Antibody substitutions against a Phenylobacterium STAS domain

The antibody Fv studied here covers a highly charged surface of a STAS domain-containing protein from Phenylobacterium, made up of a helix end, nearby loops and adjoining strands. Nothing was measured in the laboratory: all structures and binding effects are computational predictions.

Target sequence, possibly one domain of the protein: MGWRKLSGAGHAVVEVEGCLDSANCPEFQAFLADAAADAAARDEQLEIDLTHLREISSHGLRALACAQHEARRIVLTCPAGRVREILTISRLDSVFRVRAPAIHFVGPSGSVPDLPTSGPVSLSPAGPAPVRAAEA

Starting design: VH: EVQLVESGGGLIQPGGSLRLSCAASGLTFSGYKTSWVRQAPGKGLEWVSVIYAKGETYYADSVKGRFTISRDNSKNTLYLQMNSLRAEDTAVYYCARSKNGRTSWGQGTLVTVSS VL: DIQMTQSPSSLSASVGDRVTITCQASQDIGEQLNWYQQKPGKAPKLLIYDADYLSTGVPSRFSGSGSGTDFTFTISSLQPEDIATYYCQQTYDEKKTFGQGTRLEIK

Modelled complex:
């Protein structure tokens, strides 16, 4: 389980991998809030790259939702799959712009990722309210 | 109620210097990305320079080494020091401040570099 | 530097027409593209930020779309007050380059 911030070229990326659960989410939430505040001060988009995230708990969803309090220009990069379905069920895809990862040719494995259709569907800007956590 | 007001433009000969100022009311420059953008008469917009909240600066290649962007947070004022001016620097100069992807613009100040 | 190419460079249309302006980036810029309106003698006004978000107070007849390298700006029903020059700007890197502009006139 891990996350790291990459910076450069007028935007910032937080890469997340493994599982976001109740044990690691307080540190993740604090890290993400700091990254969002920095991106907001720089007037840059913050990309949160969930490509390698396998699982996300309600605490992980709350950490994502709380980042909006620091920055309004957040994009979630998330491939089709279980985490993407959870984002839809929780309605975080109405709060954030969600997009598929860029196409990347994987030469040694001999497989080529499917191309997206003629363009990803852009979500309209969310309304004002963040997604409330459905937890206890 | 938010206003950005540029000043310091005028007529100057090539090789001369000017300092542009942009005073803000109803908003702050502290903690935000702020920029200069210019427009030559009858031409399009050209980005000139930016200063980030932490003081990091960037310049268009056409002005790098001759122009210096700076900010005085105590006076809520953005500056552009322009040295070694050339005829091609003739333009209206706008200041801008960005917040959450949204940009507020001043009305511009004209700099004319001519013999 | 990231180069931004607008098409067309100018166009003429009638009130009520649908108007489309395109902007192409020389590299993938995600959605980090703004659209501005500039009327003669005035400062630019932000209409659309981050490709498709409408700025506060901008009429709903204005819209934007696209991601990556290809972007579109649309006026769904042209009004007389929309006479202006329109610019796209990439905001992806620190050198925030503009397109060359599209001059819109009413027939």
């Amino acid at each position: 389980m891990g996350w790291r911030k990459l910076s450069g070229a007028g935007h910032a990326v937080v890469e997340v991998e493994g599982c976001l659960d109740s044990a690691n989410c307080p540190e993740f939430q604090a890290f993400l809030a700091d990254a969002a505040a920095d991106a907001a001060a720089r007037d840059e988009q913050l990309e949160i790259d969930l490509t390698h995230l396998r699982e996300i708990s309600s605490h992980g969803l709350r950490a994502l939702a709380c980042a909006q309090h620091e920055a309004r220009r957040i994009v979630l990069t998330c491939p089709a799959g279980r985490v993407r379905e959870i984002l839809t069920i929780s309605r975080l895809d109405s709060v954030f712009r969600v997009r598929a990862p860029a196409i990347h040719f994987v030469g040694p494995s001999g497989s080529v990722p499917d191309l997206p259709t003629s363009g990803p569907v852009s979500l309209s800007p969310a309304g004002p309210a963040p997604v409330r956590a459905a937890e206890a | 109620e938010v206003q950005l007001v540029e000043s310091g433009g005028g007529l100057i000969q090539p090789g001369g210097s000017l300092r542009l100022s942009c005073a803000a009311s109803g908003l702050t420059f502290s903690g935000y990305k702020t920029s200069w953008v210019r427009q030559a008469p009858g031409k399009g917009l050209e980005w000139v320079s930016v200063i980030y909240a932490k003081g990091e600066t960037y310049y268009a290649d056409s002005v790098k080494g001759r122009f210096t962007i700076s900010r005085d947070n105590s006076k809520n004022t953005l500056y552009l020091q322009m040295n070694s001016l050339r005829a091609e620097d003739t333009a209206v100069y706008y200041c801008a401040r960005s917040k959450n992807g949204r940009t507020s613009w001043g009305q511009g100040t004209l700099v004319t570099v001519s013999s | 530097d990231i180069q931004m190419t607008q098409s067309p460079s100018s166009l003429s249309a009638s009130v009520g027409d649908r108007v489309t302006i395109t902007c192409q980036a020389s590299q993938d810029i995600g959605e980090q593209l703004n659209w501005y309106q500039q009327k003669p003698g005035k400062a630019p006004k932000l209409l659309i930020y981050d490709a498709d978000y409408l700025s506060t107070g901008v009429p709903s007849r204005f819209s934007g779309s696209g991601s990556g390298t290809d972007f579109t700006f649309t006026i769904s029903s042209l009004q007389p007050e929309d006479i202006a020059t329109y610019y796209c700007q990439q905001t992806y890197d620190e050198k925030k380059t503009f397109g060359q502009g599209t001059r819109l006139e009413i027939k």

Numbering is sequential along each chain. Antibody residues are marked heavy-chain or light-chain, and all others belong to the target. At the outset, the heavy chain meets helical Arg42 and loop residues Asp43 and Arg72. The light chain covers loop residues His11, Gln45 and Arg73, and strand residues Arg97 and Arg99. The starting design is the first running best.

Trial 1. What happens with heavy-chain E56L and light-chain T91W? Heavy-chain Glu56 in CDR-H2 forms a salt bridge with Arg42, while light-chain Thr91 in CDR-L3 grazes Gly10 and Arg73.

Prediction: Computed binding drops sharply, and no reliable pose emerges. Leucine cannot keep the salt bridge and tryptophan may crowd the interface, but their effects cannot be separated.

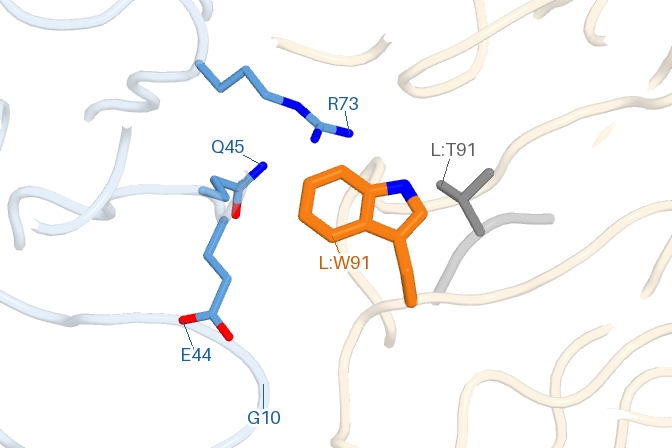
Light-chain T91W near Gly10, Glu44, Gln45 and Arg73, with the old side chain gray, the new one orange and target residues blue. In every panel, a dashed line is a polar contact in that particular model; the text goes by what most predictions agree on, which may be fewer bonds.

Trial 2. How do heavy-chain K33V and light-chain D50Q fare? Heavy-chain Lys33 in CDR-H1 pairs with the charge of Asp43 and hydrogen-bonds to its backbone. Light-chain Asp50 in CDR-L2 bridges to Arg73, and its backbone bonds to Arg97.

Prediction: The variant underperforms in silico, with its placement uncertain. Both substitutions remove a charge partner, so either could be responsible.

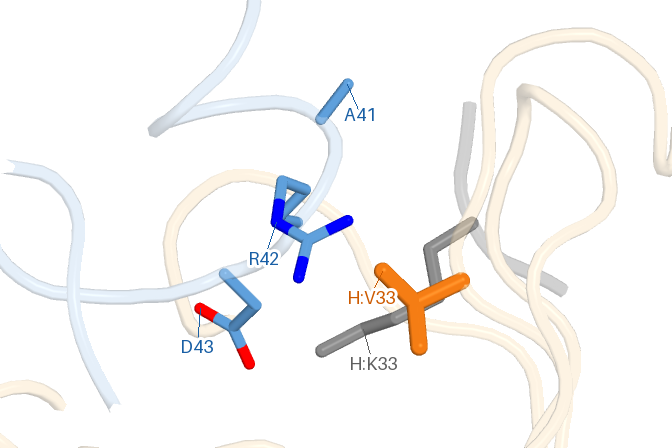
Heavy-chain K33V beside Ala41, Arg42 and Asp43.

Trial 3. What follows from heavy-chain Y52D and N100Y? Heavy-chain Tyr52 in CDR-H2 rests against Arg42. Heavy-chain Asn100 in CDR-H3 touches Arg72 and bonds to Asp43 through its backbone.

Prediction: The modelled interface deteriorates severely, leaving no trustworthy pose. Aspartate may be a poor replacement for a ring supporting arginine, or the new tyrosine may not fit.

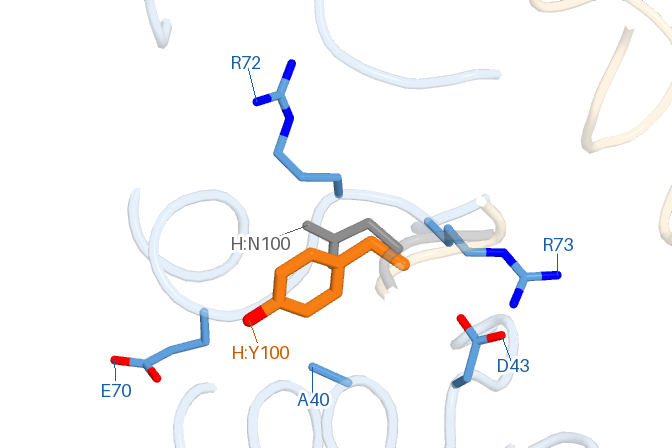
Heavy-chain N100Y, overlaid on the earlier pose, near Asp43, Glu70, Arg72 and Arg73.

Trial 4. What do heavy-chain Y32F, Y52W and G101Y do together? Heavy-chain Tyr32 in CDR-H1 brushes Ala41, heavy-chain Tyr52 lies against Arg42, and the backbone of heavy-chain Gly101 in CDR-H3 bonds to Asp43.

Prediction: Computed binding goes down steeply, and the complex cannot be placed with confidence. Extra bulk near Arg42 or Asp43 is a plausible cause, especially where glycine lets a loop approach closely.

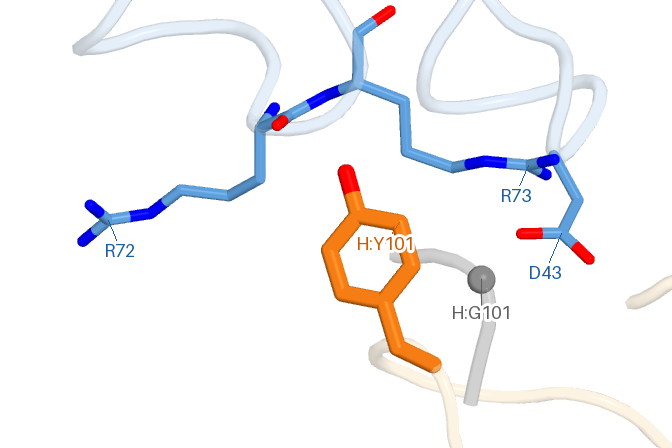
Heavy-chain G101Y near Asp43, Arg72 and Arg73.

Trial 5. What comes of heavy-chain K99E with light-chain Q32H and A51V? Heavy-chain Lys99 in CDR-H3 skims Asp43, light-chain Gln32 in CDR-L1 packs against Gln45, and light-chain Ala51 has no lasting contact.

Prediction: Computed binding is essentially unchanged, so the running best stays. The new histidine packs against Gln45 and His11 and hydrogen-bonds to the latter, while the glutamate and valine contribute little contact. As the pose shifts, heavy-chain Lys33 trades some contact with Asp43 for Ala41 and Arg42, and light-chain Tyr92 leaves His11. Gains and losses may cancel.

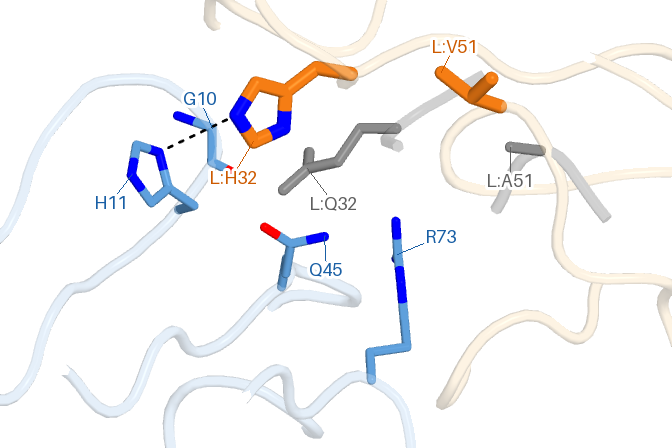
Light-chain Q32H and A51V with Gly10, His11, Gln45 and Arg73.

Trial 6. What about heavy-chain K54R with light-chain Q32H and E94V? Heavy-chain Lys54 in CDR-H2 has no stable contact, light-chain Gln32 meets Gln45, and light-chain Glu94 in CDR-L3 grazes Ala9 and Gly10.

Prediction: The variant performs about as before in silico and is not kept. The histidine reaches His11 and bonds to Gln45, the arginine finds no partner, and the valine remains peripheral. Heavy-chain Lys33 loses its salt bridge with Asp43, perhaps offsetting any gain.

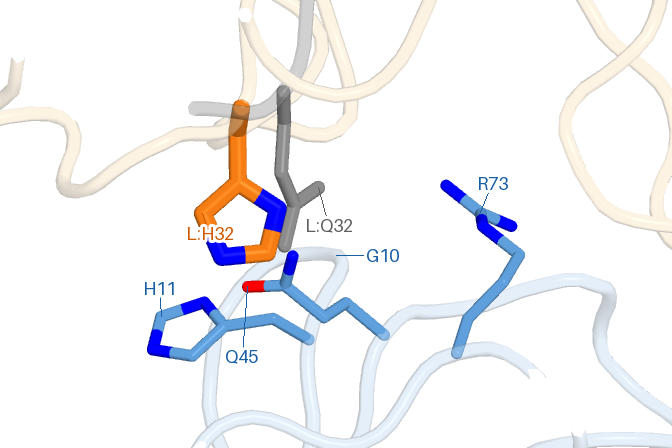
Light-chain Q32H among Gly10, His11, Gln45 and Arg73.

Trial 7. What does light-chain D50Q do alone? The aspartate pairs with Arg73 and makes a backbone bond to Arg97.

Prediction: Computed binding goes down, with no dependable pose. Glutamine can hydrogen-bond but is longer and neutral, suggesting that Arg73 needs an acidic partner. This substitution could by itself account for trial 2.

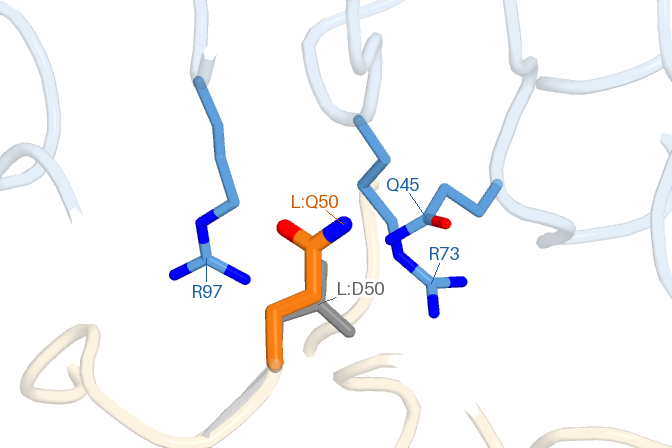
Light-chain D50Q, overlaid on the earlier pose, near Gln45, Arg73 and Arg97.

Trial 8. How does light-chain Y53F fare? This CDR-L2 tyrosine only brushes Arg97.

Prediction: The modelled interface holds level, and the running best stands. The pose shifts, but phenylalanine makes the same glancing contact, so the hydroxyl seems dispensable here.

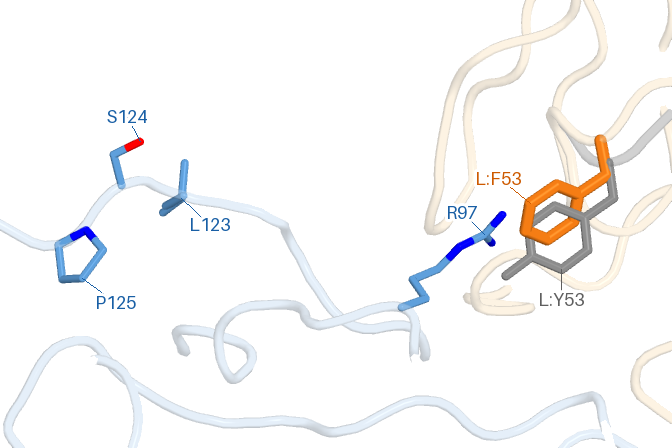
Light-chain Y53F near Arg97, Leu123, Ser124 and Pro125.

Trial 9. What is the effect of heavy-chain Y32F alone? The tyrosine makes only faint contact with Ala41.

Prediction: Computed binding hardly moves, and the substitution is not retained. Phenylalanine has no lasting contact. The loss in trial 4 therefore more likely involves heavy-chain Y52W, G101Y or both.

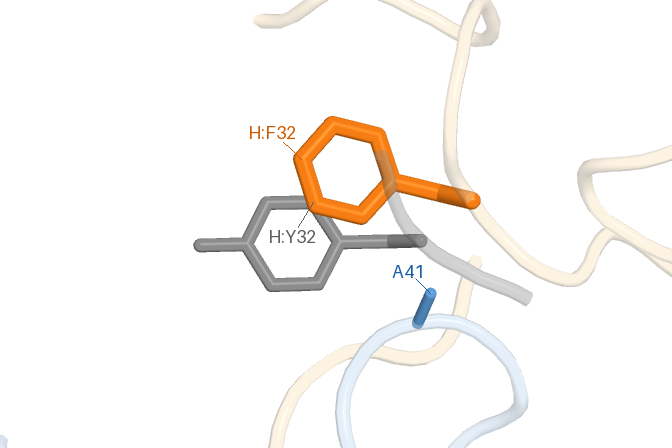
Heavy-chain Y32F near Ala41.

Trial 10. What happens with heavy-chain K54R and light-chain Q32H as a pair? The lysine has no stable partner, and the glutamine lies against Gln45.

Prediction: The modelled interface improves, making this the running best. In a shifted pose, the arginine forms a salt bridge with Asp38 and packs against Ala41 on the helix. The histidine fits against Gly10, His11 and Gln45, hydrogen-bonding to His11. Light-chain Glu31 releases Arg97 and bonds to Gln45. Neither substitution can be credited alone. Trial 6 differs only by light-chain E94V, so that glutamate, now paired with Arg42, probably helps support this arrangement.

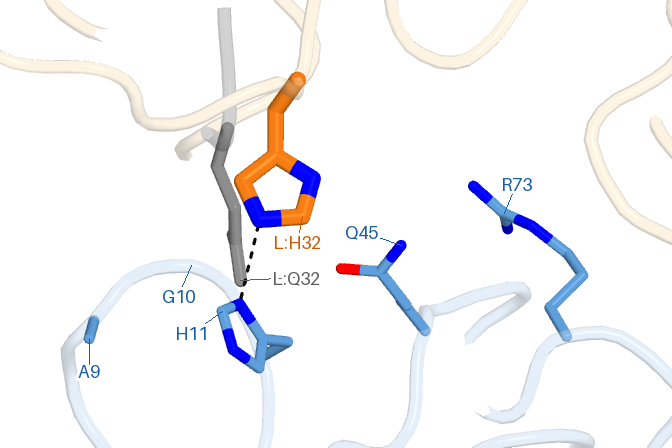
Light-chain Q32H beside Ala9, Gly10, His11, Gln45 and Arg73.

Trial 11. What do heavy-chain Y58Q and N100K bring? Heavy-chain Tyr58 in CDR-H2 has no regular contact, while heavy-chain Asn100 packs against Arg72 and makes a backbone bond to Asp43.

Prediction: This pair underperforms in silico. The glutamine grazes Arg42, and the lysine keeps the backbone bond but loses Arg72. Light-chain His32 also loses its bond to His11. Both replacements tried for the asparagine are larger and may fit poorly, with lysine adding possible repulsion, though neither is tested alone.

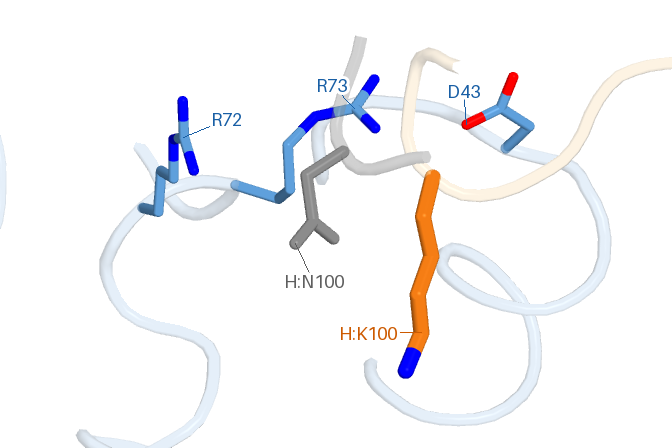
Heavy-chain N100K near Asp43, Arg72 and Arg73.

Trial 12. How do light-chain E31D, D52G and E94G fare? Light-chain Glu31 in CDR-L1 bonds to Gln45 and pairs with Arg99. Light-chain Asp52 in CDR-L2 bridges to Arg97 and Arg132, and light-chain Glu94 to Arg42.

Prediction: Computed binding falls a long way, and no credible pose remains. Shortening one acid and removing the others probably leaves the target's arginines poorly matched, although the individual costs are unknown.

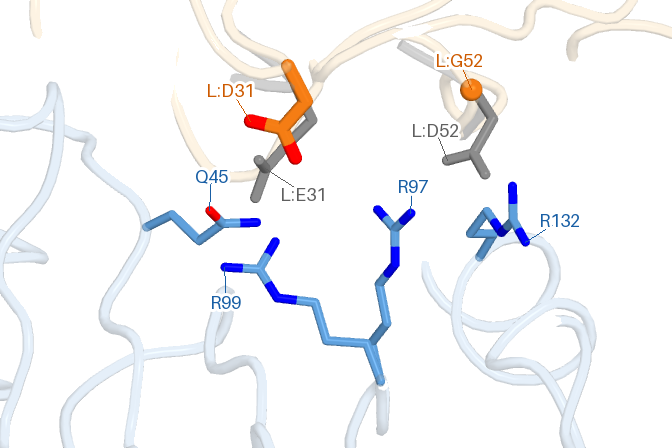
Light-chain E31D and D52G, overlaid on the earlier pose, near Gln45, Arg97, Arg99 and Arg132.

Trial 13. What results from heavy-chain K33V with light-chain Y92H and K95P? Heavy-chain Lys33 forms a salt bridge with Asp43. In CDR-L3, light-chain Tyr92 packs against Ala9 and Gly10, and light-chain Lys95 has no steady partner.

Prediction: Computed binding goes up, and all three substitutions enter the running best. The valine packs against Arg42 and Asp43. The histidine touches Ala9 and bonds backbone to backbone with Gly10, while the proline makes no lasting contact. The backbones of heavy-chain Ala53 and Lys99 gain bonds to Ala41 and Asp43, respectively. Smaller side chains may permit a closer fit that outweighs the lost salt bridge.

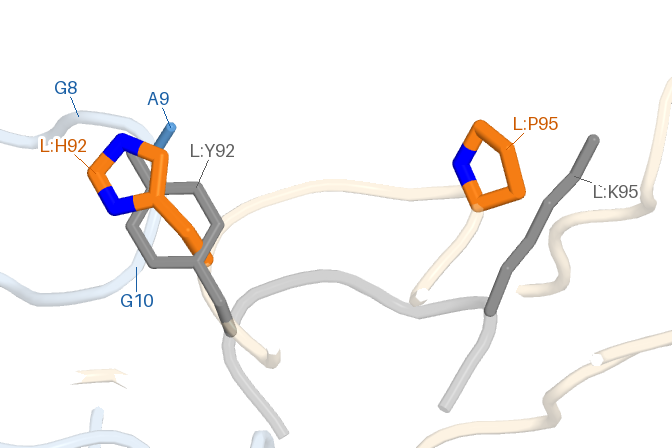
Light-chain Y92H and K95P with Gly8, Ala9 and Gly10.

Trial 14. What does light-chain D28L do? This CDR-L1 aspartate has no consistent target contact.

Prediction: The modelled interface is neither better nor worse, and the running best remains. Leucine finds no partner either, which probably explains the indifference.

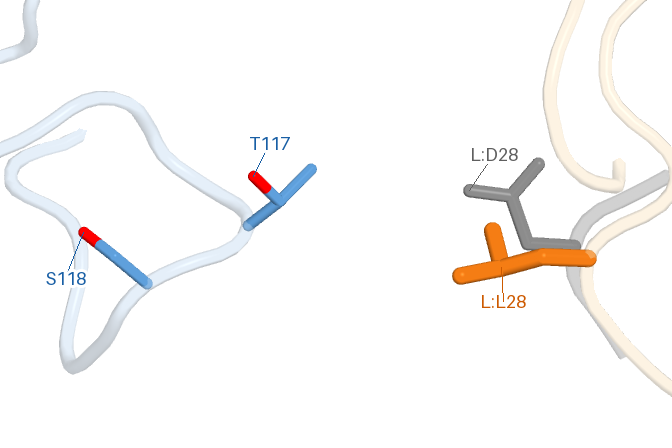
Light-chain D28L with Thr117 and Ser118.

Trial 15. What follows from light-chain G30K? This CDR-L1 glycine also lacks a stable target contact.

Prediction: The variant outperforms the running best in silico and replaces it. Lysine reaches strand residue Glu47 to form a salt bridge and packs against Arg99, despite their like charges. Light-chain Glu31 regains Arg97, while a few contacts elsewhere lapse. The added charge pairing apparently outweighs the repulsion.

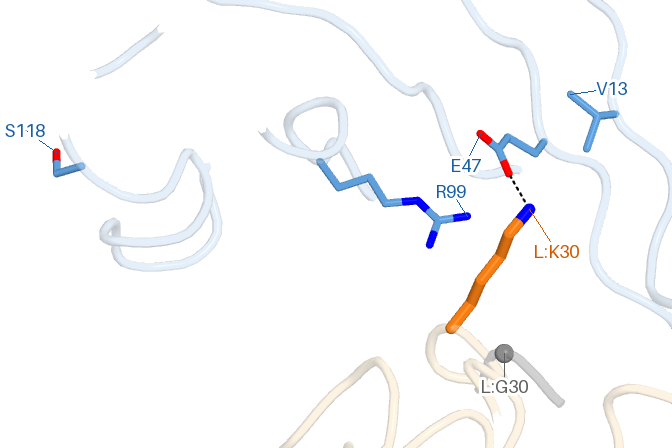
Light-chain G30K near Val13, Glu47, Arg99 and Ser118.

Trial 16. What changes with heavy-chain A53S and light-chain L54Q? Heavy-chain Ala53 in CDR-H2 packs against Ala41 and shares a backbone bond with it. Light-chain Leu54 in CDR-L2 has no sustained contact.

Prediction: Computed binding stays about level, so neither is carried forward. Serine keeps those contacts and adds a hydrogen bond to the Ala41 backbone, while glutamine stays unengaged. The new bond may merely replace one made with water.

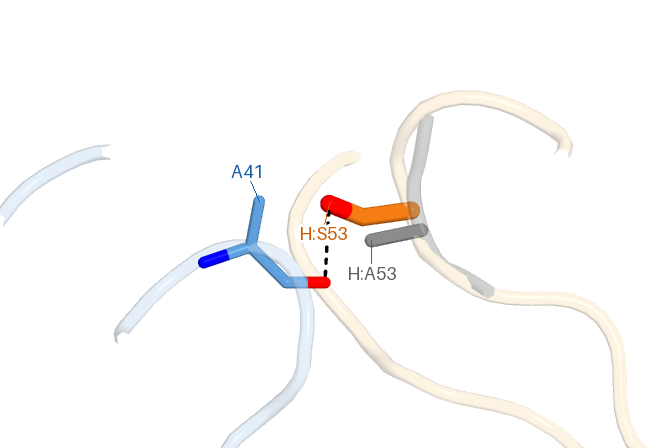
Heavy-chain A53S beside Ala41.

Trial 17. What happens when light-chain H92Y restores the original tyrosine? The histidine currently rests against Gly10.

Prediction: The modelled interface deteriorates. Tyrosine packs against Ala9 and His11 and makes a backbone bond with Gly10, but light-chain His32 and Thr91 lose their hydrogen bonds to His11. The larger ring seems to gain contacts at its neighbors' expense, which supports histidine at this position.

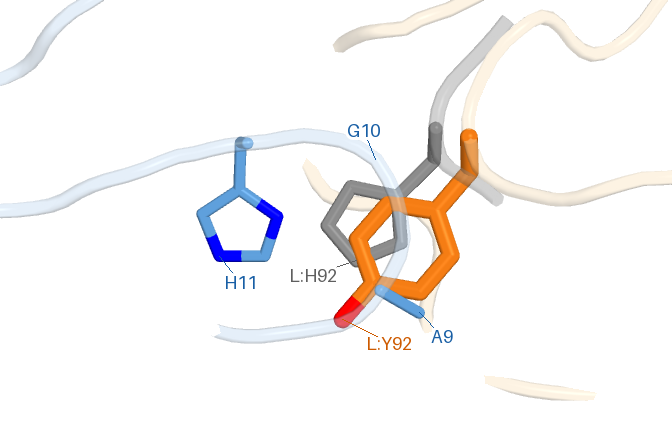
Light-chain H92Y beside Ala9, Gly10 and His11.

The overall best is the design from trial 15, carrying heavy-chain K33V and K54R and light-chain G30K, Q32H, Y92H and K95P. It far outperforms the start in silico, and its predicted interface is confident.

Final design: VH: EVQLVESGGGLIQPGGSLRLSCAASGLTFSGYVTSWVRQAPGKGLEWVSVIYARGETYYADSVKGRFTISRDNSKNTLYLQMNSLRAEDTAVYYCARSKNGRTSWGQGTLVTVSS VL: DIQMTQSPSSLSASVGDRVTITCQASQDIKEHLNWYQQKPGKAPKLLIYDADYLSTGVPSRFSGSGSGTDFTFTISSLQPEDIATYYCQQTHDEPKTFGQGTRLEIK

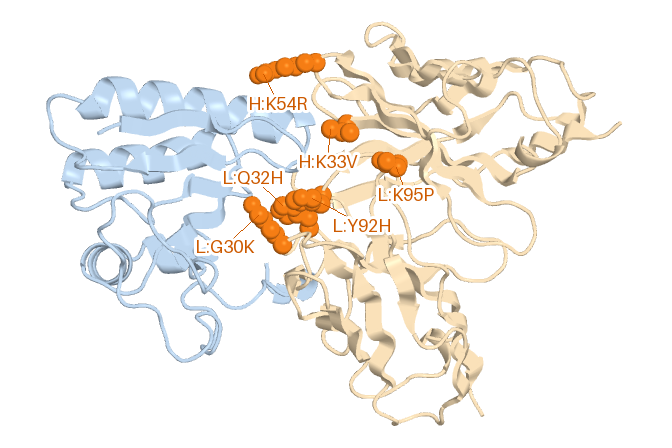
The whole final complex, with the target pale blue, the binder pale orange and side chains that differ from the start as orange spheres.

The predictions favor a binder that matches this target's charges locally. Acidic side chains at heavy-chain 56 and light-chain 94 face Arg42, and those at light-chain 31, 50 and 52 meet Arg73, Arg97 and Arg99. Basic residues at heavy-chain 54 and light-chain 30 reach Asp38 and Glu47. Asp43 is held by heavy-chain Ser98 and the backbone of heavy-chain residues 99 to 101, with heavy-chain Val33 alongside and heavy-chain Tyr52 supporting Arg42. Histidines at light-chain 32 and 92 suit the Gly10, His11 and Gln45 patch.

The clearest changes to avoid are glutamine at light-chain 50 and, in the final setting, tyrosine at light-chain 92. Combined substitutions also argue, less specifically, against stripping the other acids, replacing heavy-chain Tyr52, or adding bulk at heavy-chain 100 and 101 or light-chain 91.